# Side-chain changes in a minibinder against D,D-heptose 1,7-bisphosphate phosphatase

The target is a bacterial D,D-heptose 1,7-bisphosphate phosphatase.

Target sequence: MQIKALFLDRDGVINSDYDHVFKKEDIKFLEGIFDLVREAKKKGYIVIIVTNQAGIAKKIFSEEEFINLMKWMVKQFLKRNAIIDDYFYCPYHPEFQEIKYKNYKYDRKPYPGMLLKAKYKYNIDMKKSIFIGDKLTDMIAGEKANIGKLIYFNKNKAREYITIDNHYEIKKLI

Starting binder: MIDFREFLFSKLEILKEKAKKRGKDELAEQIEKVLNKKDKEEWDKEEVEEVLHIFIMAMMELEE

Predicted starting complex, target first:
């Protein structure tokens, strides 16, 4: 009845975080990410990206540019037999409150809005689900969404969270 | 099994009344607009996204 999901932050988990990456030429995929997504699909997870994209609110790039990048990114996974089932993004930033995006406050992590939207869209069993993020705001958002396993993808250990900096090691845990 | 749309609309009715009681008239109006989709047979992708967005925003705004 309910399905389980692997939730992934994008920047710092899927690709290197160079602040406001929006061009395909600037995407540097992290080692092991394609293998991890393939294993998740094999294990019966749907795979969903949830990403804060304040560059849209800051007008560093357009929402259209972001969507085109995500279409390209989904294709890159598909070419490697890895499926991204959906993505959710937050164009809002509290310091750049353009009227267009003001109602998206609760999508911005550490609020759980994007995770909850995915939950209701796909009828996800959050307790059987996993969220991998590289920031503490990801972990807090995951807690608020009642995700059963939170993985802090970081070289610096956060004592409250499983901390791993290698996607091949995470693959063993799913 | 609870019908997903019936669940959402029952919650949205409660949230609309809560918004009105707290003087959040713009939020109540946004909720009412999505409630008007109650009897529509099918929602397209944008309508699903809109209803979910309003539901989550209202829930987060009105929770204590």
């Amino acid at each position: 009845m309910q399905i389980k999901a692997l939730f992934l932050d994008r920047d710092g988990v899927i690709n290197s975080d160079y602040d406001h990456v929006f061009k395909k030429e600037d995407i540097k995929f992290l080692e092991g990410i394609f293998d991890l997504v393939r294993e998740a699909k094999k294990k019966g997870y749907i795979v969903i990206i949830v990403t804060n994209q304040a560059g849209i609110a800051k007008k560093i790039f357009s929402e259209e540019e972001f969507i085109n990048l995500m279409k390209w990114m989904v294709k890159q996974f598909l070419k490697r037999n890895a499926i991204i089932d959906d993505y959710f993004y937050c164009p809002y930033h509290p310091e750049f409150q353009e009227i267009k995006y003001k109602n998206y406050k609760y999508d911005r992590k550490p609020y759980p809005g994007m995770l909850l939207k995915a939950k209701y869209k796909y009828n996800i069993d959050m307790k059987k689900s996993i969220f991998i993020g590289d920031k503490l705001t990801d972990m807090i958002a995951g807690e608020k969404a009642n995700i059963g396993k939170l993985i802090y993808f970081n070289k610096n250990k956060a004592r409250e969270y499983i901390t791993i900096d290698n996607h091949y090691e995470i693959k063993k845990l799913i | 099994m609870i019908d997903f749309r019936e669940f959402l609309f029952s919650k949205l009715e409660i949230l609309k009344e809560k918004a009105k009681k707290r003087g959040k008239d713009e939020l109540a109006e946004q909720i009412e607009k999505v409630l008007n989709k109650k009897d529509k047979e099918e929602w397209d992708k944008e309508e699903v996204e809109e209803v979910l967005h309003i539901f989550i925003m209202a829930m987060m705004e009105l929770e204590e």

Every structure and binding outcome described here was computed, and none was measured in an experiment.

## Round 1: Phe55→Leu

Phe55→Leu left predicted affinity about the same. In the binder's third helix, leucine rested against the target's Tyr120 as phenylalanine had, and binder Met59 joined that contact. An aromatic ring seemed unnecessary here, but the starting design remained the template, the best design so far and the basis for further changes.

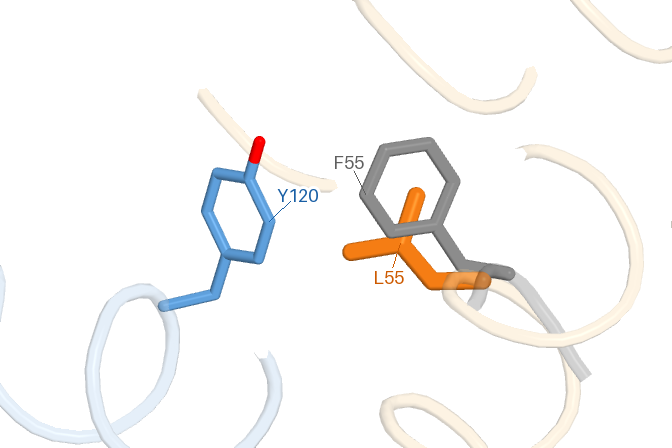
Phe55→Leu beside target Tyr120, with the old side chain gray, the new one orange and target residues blue. These views use one predicted model apiece and draw its polar contacts as dashes; the discussion ignores those that don't recur across predictions.

## Round 2: Phe7→Trp + Phe55→Asn

Phe7→Trp + Phe55→Asn was strongly disfavored by the calculation. Both phenylalanines, from the binder's first and third helices, had lain against target Tyr120, and the variant had no reliable bound structure. Tryptophan's bulk or asparagine's polarity may have spoiled this hydrophobic cluster. The template was kept.

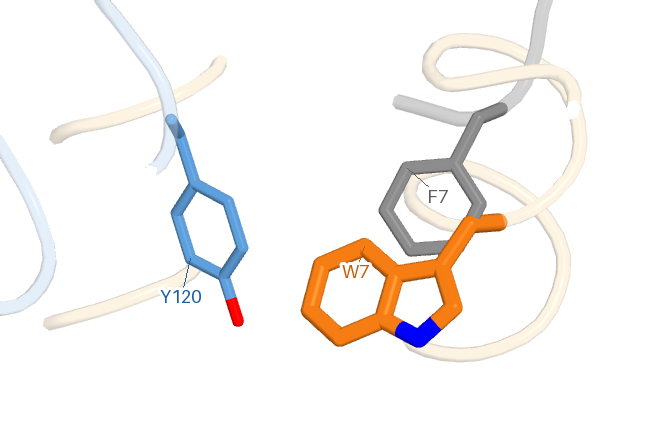
Phe7→Trp near target Tyr120.

## Round 3: Met60→Leu + Glu61→Lys

With Met60→Leu + Glu61→Lys, predicted affinity fell sharply, and the pair was discarded. Near the end of the third helix, Met60 had nestled against target Tyr106, Tyr111 and Pro112, while Glu61 hydrogen-bonded to Tyr106. The variant could not be placed with confidence. Leucine is shorter and branched, and lysine reverses the charge, so either could have been responsible.

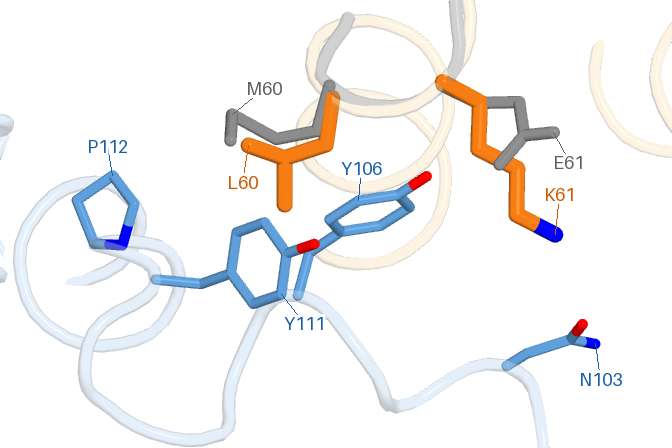
Met60→Leu + Glu61→Lys, laid onto the earlier pose, with target Asn103, Tyr106, Tyr111 and Pro112.

## Round 4: Lys45→Arg + His53→Lys

Lys45→Arg + His53→Lys made the binder far less likely to bind, by the model. Lys45 had no stable contact, but His53, also in the third helix, had hydrogen-bonded to the target's Lys117 and Asn103 backbone and touched Tyr104. No dependable pose emerged, perhaps because a flexible positive chain suited the neighborhood of Lys117 poorly. Neither change was kept.

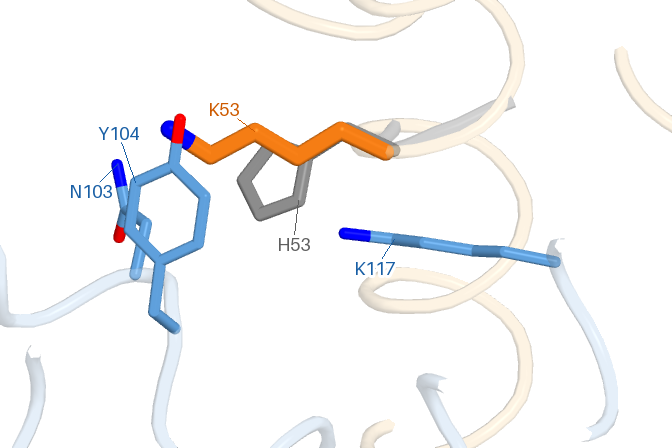
His53→Lys, laid onto the earlier pose, with target Asn103, Tyr104 and Lys117.

## Round 5: Phe7→Ile + Phe55→Tyr

The predicted effect of Phe7→Ile + Phe55→Tyr was negative, so the template stood. Binder Tyr55 preserved the contact with target Tyr120, whereas Ile7 no longer held it. That loss was a plausible cause, though a cost from the added hydroxyl could not be excluded.

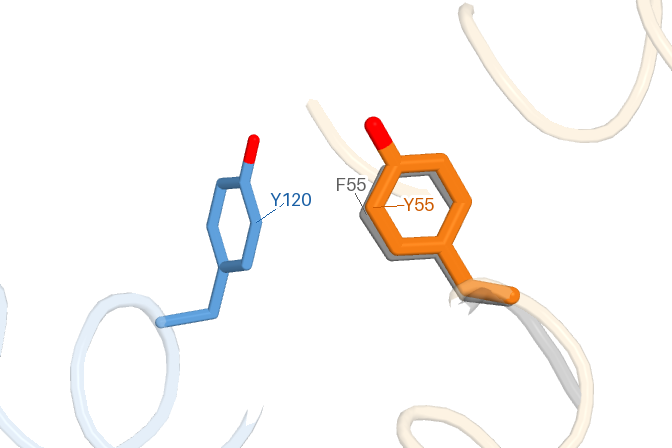
Phe55→Tyr beside target Tyr120.

## Round 6: Leu52→Tyr + His53→Gln

Leu52→Tyr + His53→Gln was predicted to destabilize the complex severely and was set aside. Binder Leu52 had fitted against target Tyr120 and Lys121, next to the hydrogen bonds of His53, and the new binding geometry was uncertain. Tyrosine may have crowded the site, or glutamine may have failed to reproduce the histidine ring's bonding geometry.

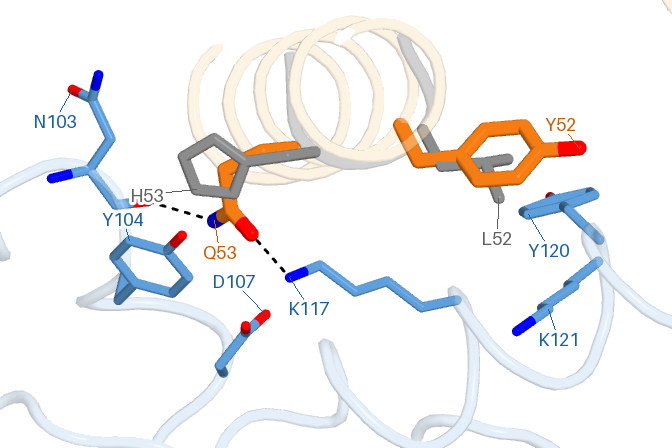
Leu52→Tyr + His53→Gln among target Asn103, Tyr104, Asp107, Lys117, Tyr120 and Lys121.

## Round 7: Met57→Tyr

Met57→Tyr raised predicted affinity. From the third helix, methionine had touched only target Asn103, while tyrosine reached Tyr106 as well. Replacing a flexible chain with a more rigid one may have helped, although the extra contact did not by itself establish the cause. This variant became the template.

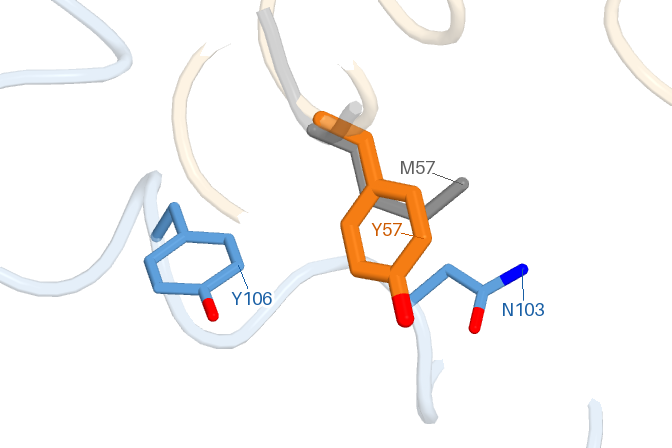
Met57→Tyr with target Asn103 and Tyr106.

## Round 8: Ile2→Tyr + Glu49→Asp

The calculation favored Ile2→Tyr + Glu49→Asp, and both changes entered the template. Neither original residue had engaged the target consistently. Tyr2, in the binder's N-terminal loop, now hydrogen-bonded to the backbone of target Tyr120 and leaned on Asn123. Asp49, in the third helix, formed a salt bridge with target Lys121.

Binder Phe4 also gained contact with Lys121, while binder Lys45 came close to that like charge. The new polar bonds offered a reasonable explanation, but the credit could not be divided between the changes.

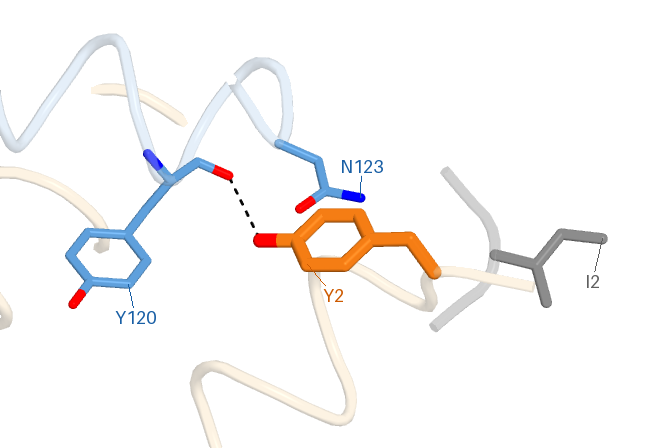
Ile2→Tyr with target Tyr120 and Asn123, the old binder laid onto the new pose.

## Round 9: Ile56→Gln + Met60→Ile

Predicted affinity dropped steeply with Ile56→Gln + Met60→Ile, which left the template in place. Ile56, in the third helix, had covered target Gly113, Leu116, Lys117 and Tyr120, one turn from Met60. The variant yielded no trustworthy pose. Burying a polar amide there was probably costly, and isoleucine may have lacked the reach of Met60.

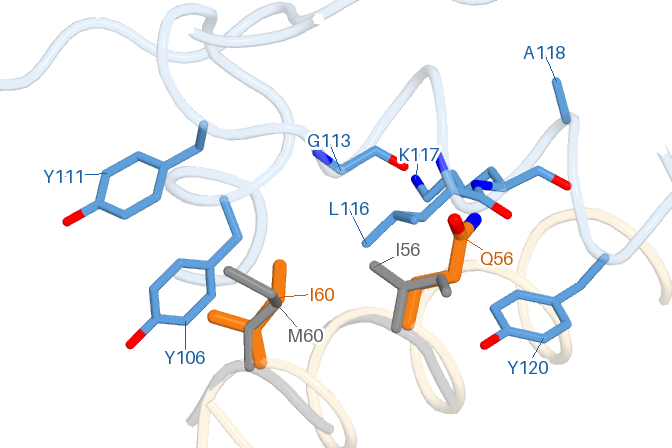
Ile56→Gln + Met60→Ile, laid onto the earlier pose, with target Tyr106, Tyr111, Gly113, Leu116, Lys117, Ala118 and Tyr120.

## Round 10: Tyr57→Val

Tyr57→Val was roughly neutral in the calculation, and the template retained tyrosine. Valine only grazed target Asn103 and Tyr106. Salt bridges from binder Glu26 to target Lys102 and from binder Asp49 to target Lys121 disappeared, while binder Met59 met target Tyr120. The contacts did not explain the unchanged outcome, but the ring at position 57 appeared dispensable in this template.

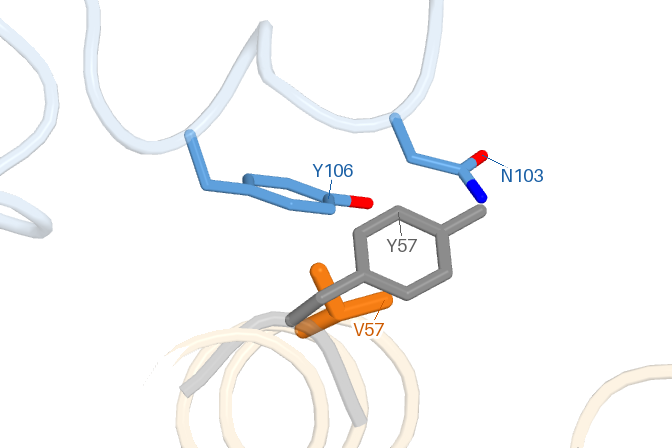
Tyr57→Val with target Asn103 and Tyr106.

## Round 11: Phe55→Ala + Met60→Asp

Phe55→Ala + Met60→Asp had a large negative predicted effect and was not adopted. No convincing complex was modelled. Alanine removed the ring that had met target Tyr120, and aspartate put a charge where methionine had touched target Tyr106 and Pro112. Either could have undermined the hydrophobic packing.

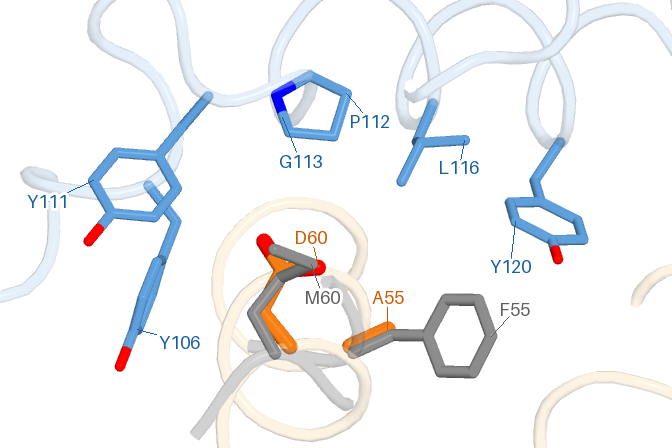
Phe55→Ala + Met60→Asp, laid onto the earlier pose, with target Tyr106, Tyr111, Pro112, Gly113, Leu116 and Tyr120.

## Round 12: Phe4→Leu + Ile56→Val

After Phe4→Leu + Ile56→Val, the binder was more likely to bind, by the model. Leu4, in the first helix, still touched target Lys121, and Val56 still covered target Gly113, Leu116 and Lys117, but both positions gave up Tyr120. Lost contacts did not explain a gain, though smaller side chains may have let the surfaces settle together more easily. The pair was carried forward as the new template.

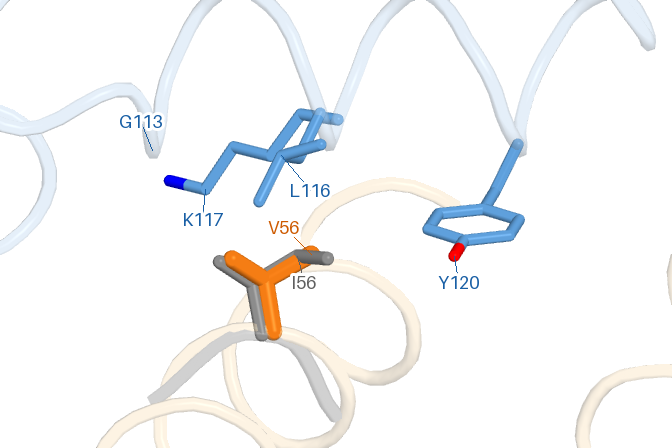
Ile56→Val with target Gly113, Leu116, Lys117 and Tyr120.

## Round 13: Leu4→Tyr + Met60→Phe

Leu4→Tyr + Met60→Phe lowered predicted affinity and was dropped. Binder Tyr4 lost target Lys121 and merely brushed Tyr120, while Phe60 kept target Tyr106 and Pro112 and added Leu116.

Binder Val48 gained target Lys121, and binder Leu52 traded target Lys117 for Tyr120. Binder His53 lost its bond to the target's Asn103 backbone, and binder Val56 left target Leu116. The bulkier pair seemed to have shifted the third helix.

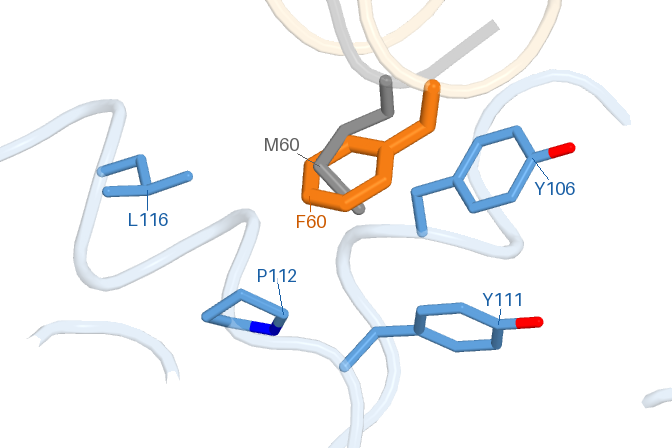
Met60→Phe with target Tyr106, Tyr111, Pro112 and Leu116.

## Round 14: Val56→Met

Val56→Met alone was predicted to destabilize the complex greatly, so valine stayed. Its contacts with target Gly113, Leu116 and Lys117 gave way to an unreliable pose. Because methionine is also nonpolar, shape probably mattered: compact, β-branched valine and isoleucine were accommodated here, whereas variants with the longer methionine or glutamine were not.

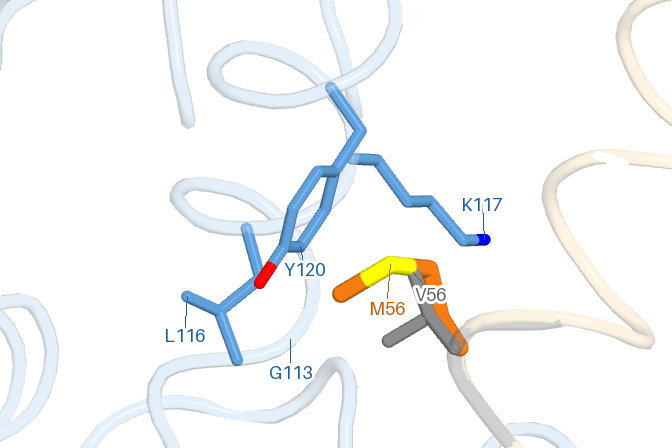
Val56→Met, laid onto the earlier pose, with target Gly113, Leu116, Lys117 and Tyr120.

## Round 15: Leu4→Phe + Leu52→Phe

Leu4→Phe + Leu52→Phe was disfavored by the calculation, and both leucines remained. Binder Phe4 had no lasting target contact, and Phe52 lay against target Tyr120 and Lys121 instead of Lys117 and Lys121. Binder His53 also stopped packing against Lys117.

Binder Gln30 gained a hydrogen bond to target Asn103 and binder Val48 touched target Lys121, but binder Asp49 approached the like charge of target Asp86. The added bulk may have pushed the helix into a poorer position.

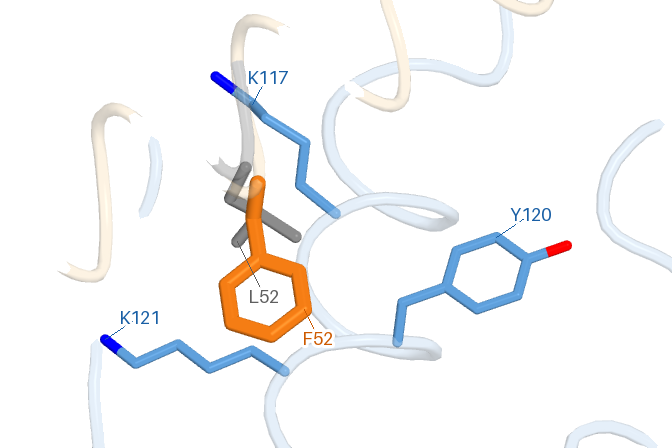
Leu52→Phe with target Lys117, Tyr120 and Lys121.

## Round 16: His53→Lys + Glu63→Ala

With His53→Lys + Glu63→Ala, the model rated binding much less likely, and the template held. Glu63, in the binder's C-terminal loop, had made no regular contact, while His53 had bonded to target Asn103 and Lys117. As in round 4, no credible pose was found. The shared lysine was the likelier cause, though it was never tested alone.

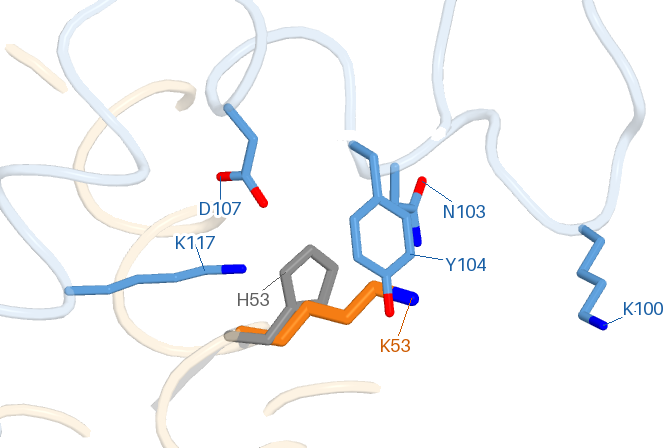
His53→Lys, laid onto the earlier pose, with target Lys100, Asn103, Tyr104, Asp107 and Lys117.

## Round 17: Met1→Gly + Leu4→Tyr

For Met1→Gly + Leu4→Tyr, the predicted effect was negative, and neither change was retained. Binder position 1 had no persistent contact before or after. Tyr4 only skimmed target Tyr120 and Lys121, binder Asp49 lost its salt bridge to Lys121, and binder Leu52 moved from target Lys117 to Tyr120. Tyrosine apparently fitted less well than leucine.

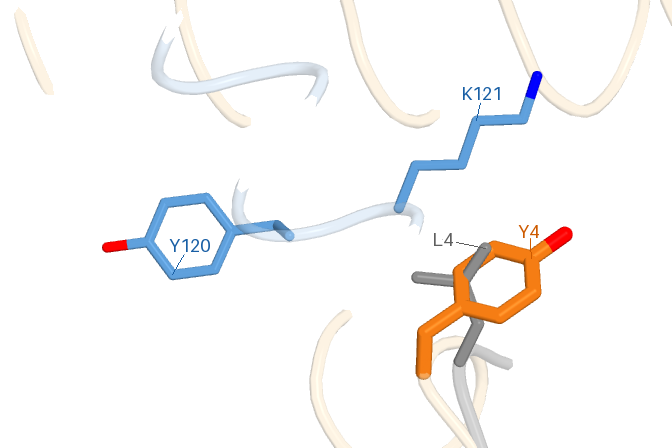
Leu4→Tyr near target Tyr120 and Lys121.

## Round 18: Leu4→Tyr + Glu63→Ala

Predicted affinity fell with Leu4→Tyr + Glu63→Ala, leaving the template unchanged. Binder Ala63, like the glutamate, made no consistent contact. Tyr4 again made only glancing contact with target Tyr120 and Lys121, and binder Leu52 again exchanged target Lys117 for Tyr120. Seeing that shift with different partner changes pointed to Tyr4 as its source.

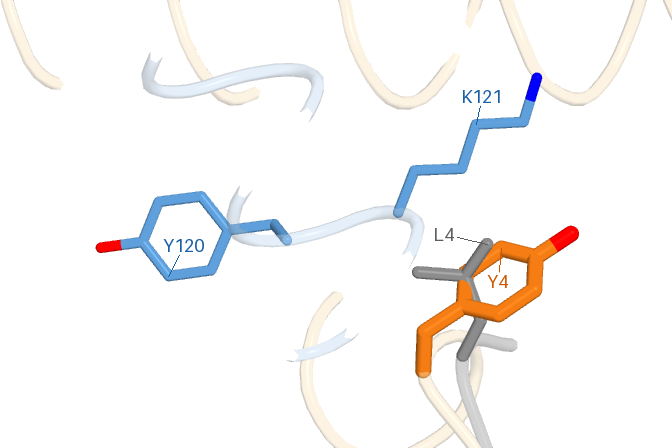
Leu4→Tyr with target Tyr120 and Lys121.

## The final design

The best design came from round 12 and carried Ile2→Tyr + Phe4→Leu + Glu49→Asp + Ile56→Val + Met57→Tyr. It was far more likely to bind than the starting design, by the model, and its interface was predicted with confidence.

Final binder: MYDLREFLFSKLEILKEKAKKRGKDELAEQIEKVLNKKDKEEWDKEEVDEVLHIFVYAMMELEE

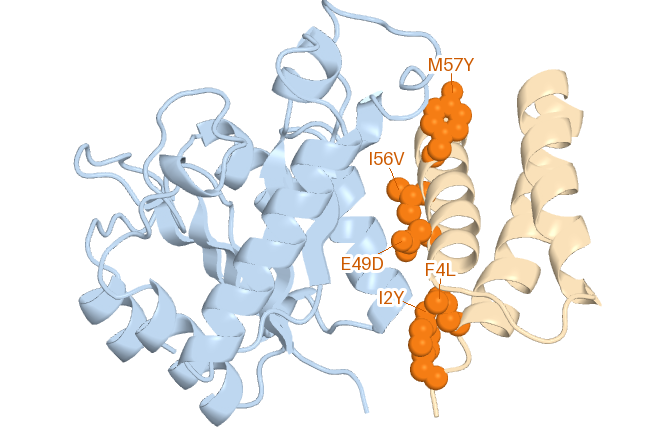
The final complex, with the target pale blue, the binder pale orange and side chains that differ from the start as orange spheres.

## What this target wants from a binder

The predictions favored a closely fitting third helix, with compact hydrophobic residues at its center: Val56 over target Gly113, Leu116 and Lys117, and Leu52 against target Lys117 and Lys121. They also favored keeping His53, bonded to the target's Lys117 and Asn103 backbone, along with flexible Met60 against target Tyr106 and Pro112 and Glu61 bonded to Tyr106. Replacements at 52, 53, 60 and 61 came only in pairs, so those preferences were less certain.

Around target Tyr120, the calculations favored Phe7 and accepted phenylalanine or leucine at binder position 55. Tyrosine was preferred to methionine at 57, though valine later did about as well. At the edge, the favored combination was Tyr2 bonded to the target's Tyr120 backbone, with Leu4 and acidic Asp49 meeting target Lys121.

The predictions argued most directly against a long side chain at binder position 56. They also suggested avoiding lysine at 53, aromatic bulk at 4, 52 and 60, and polar or charged groups in the hydrophobic contacts at 55, 56 and 60. Overall, they favored a good fit over larger side chains or additional contacts.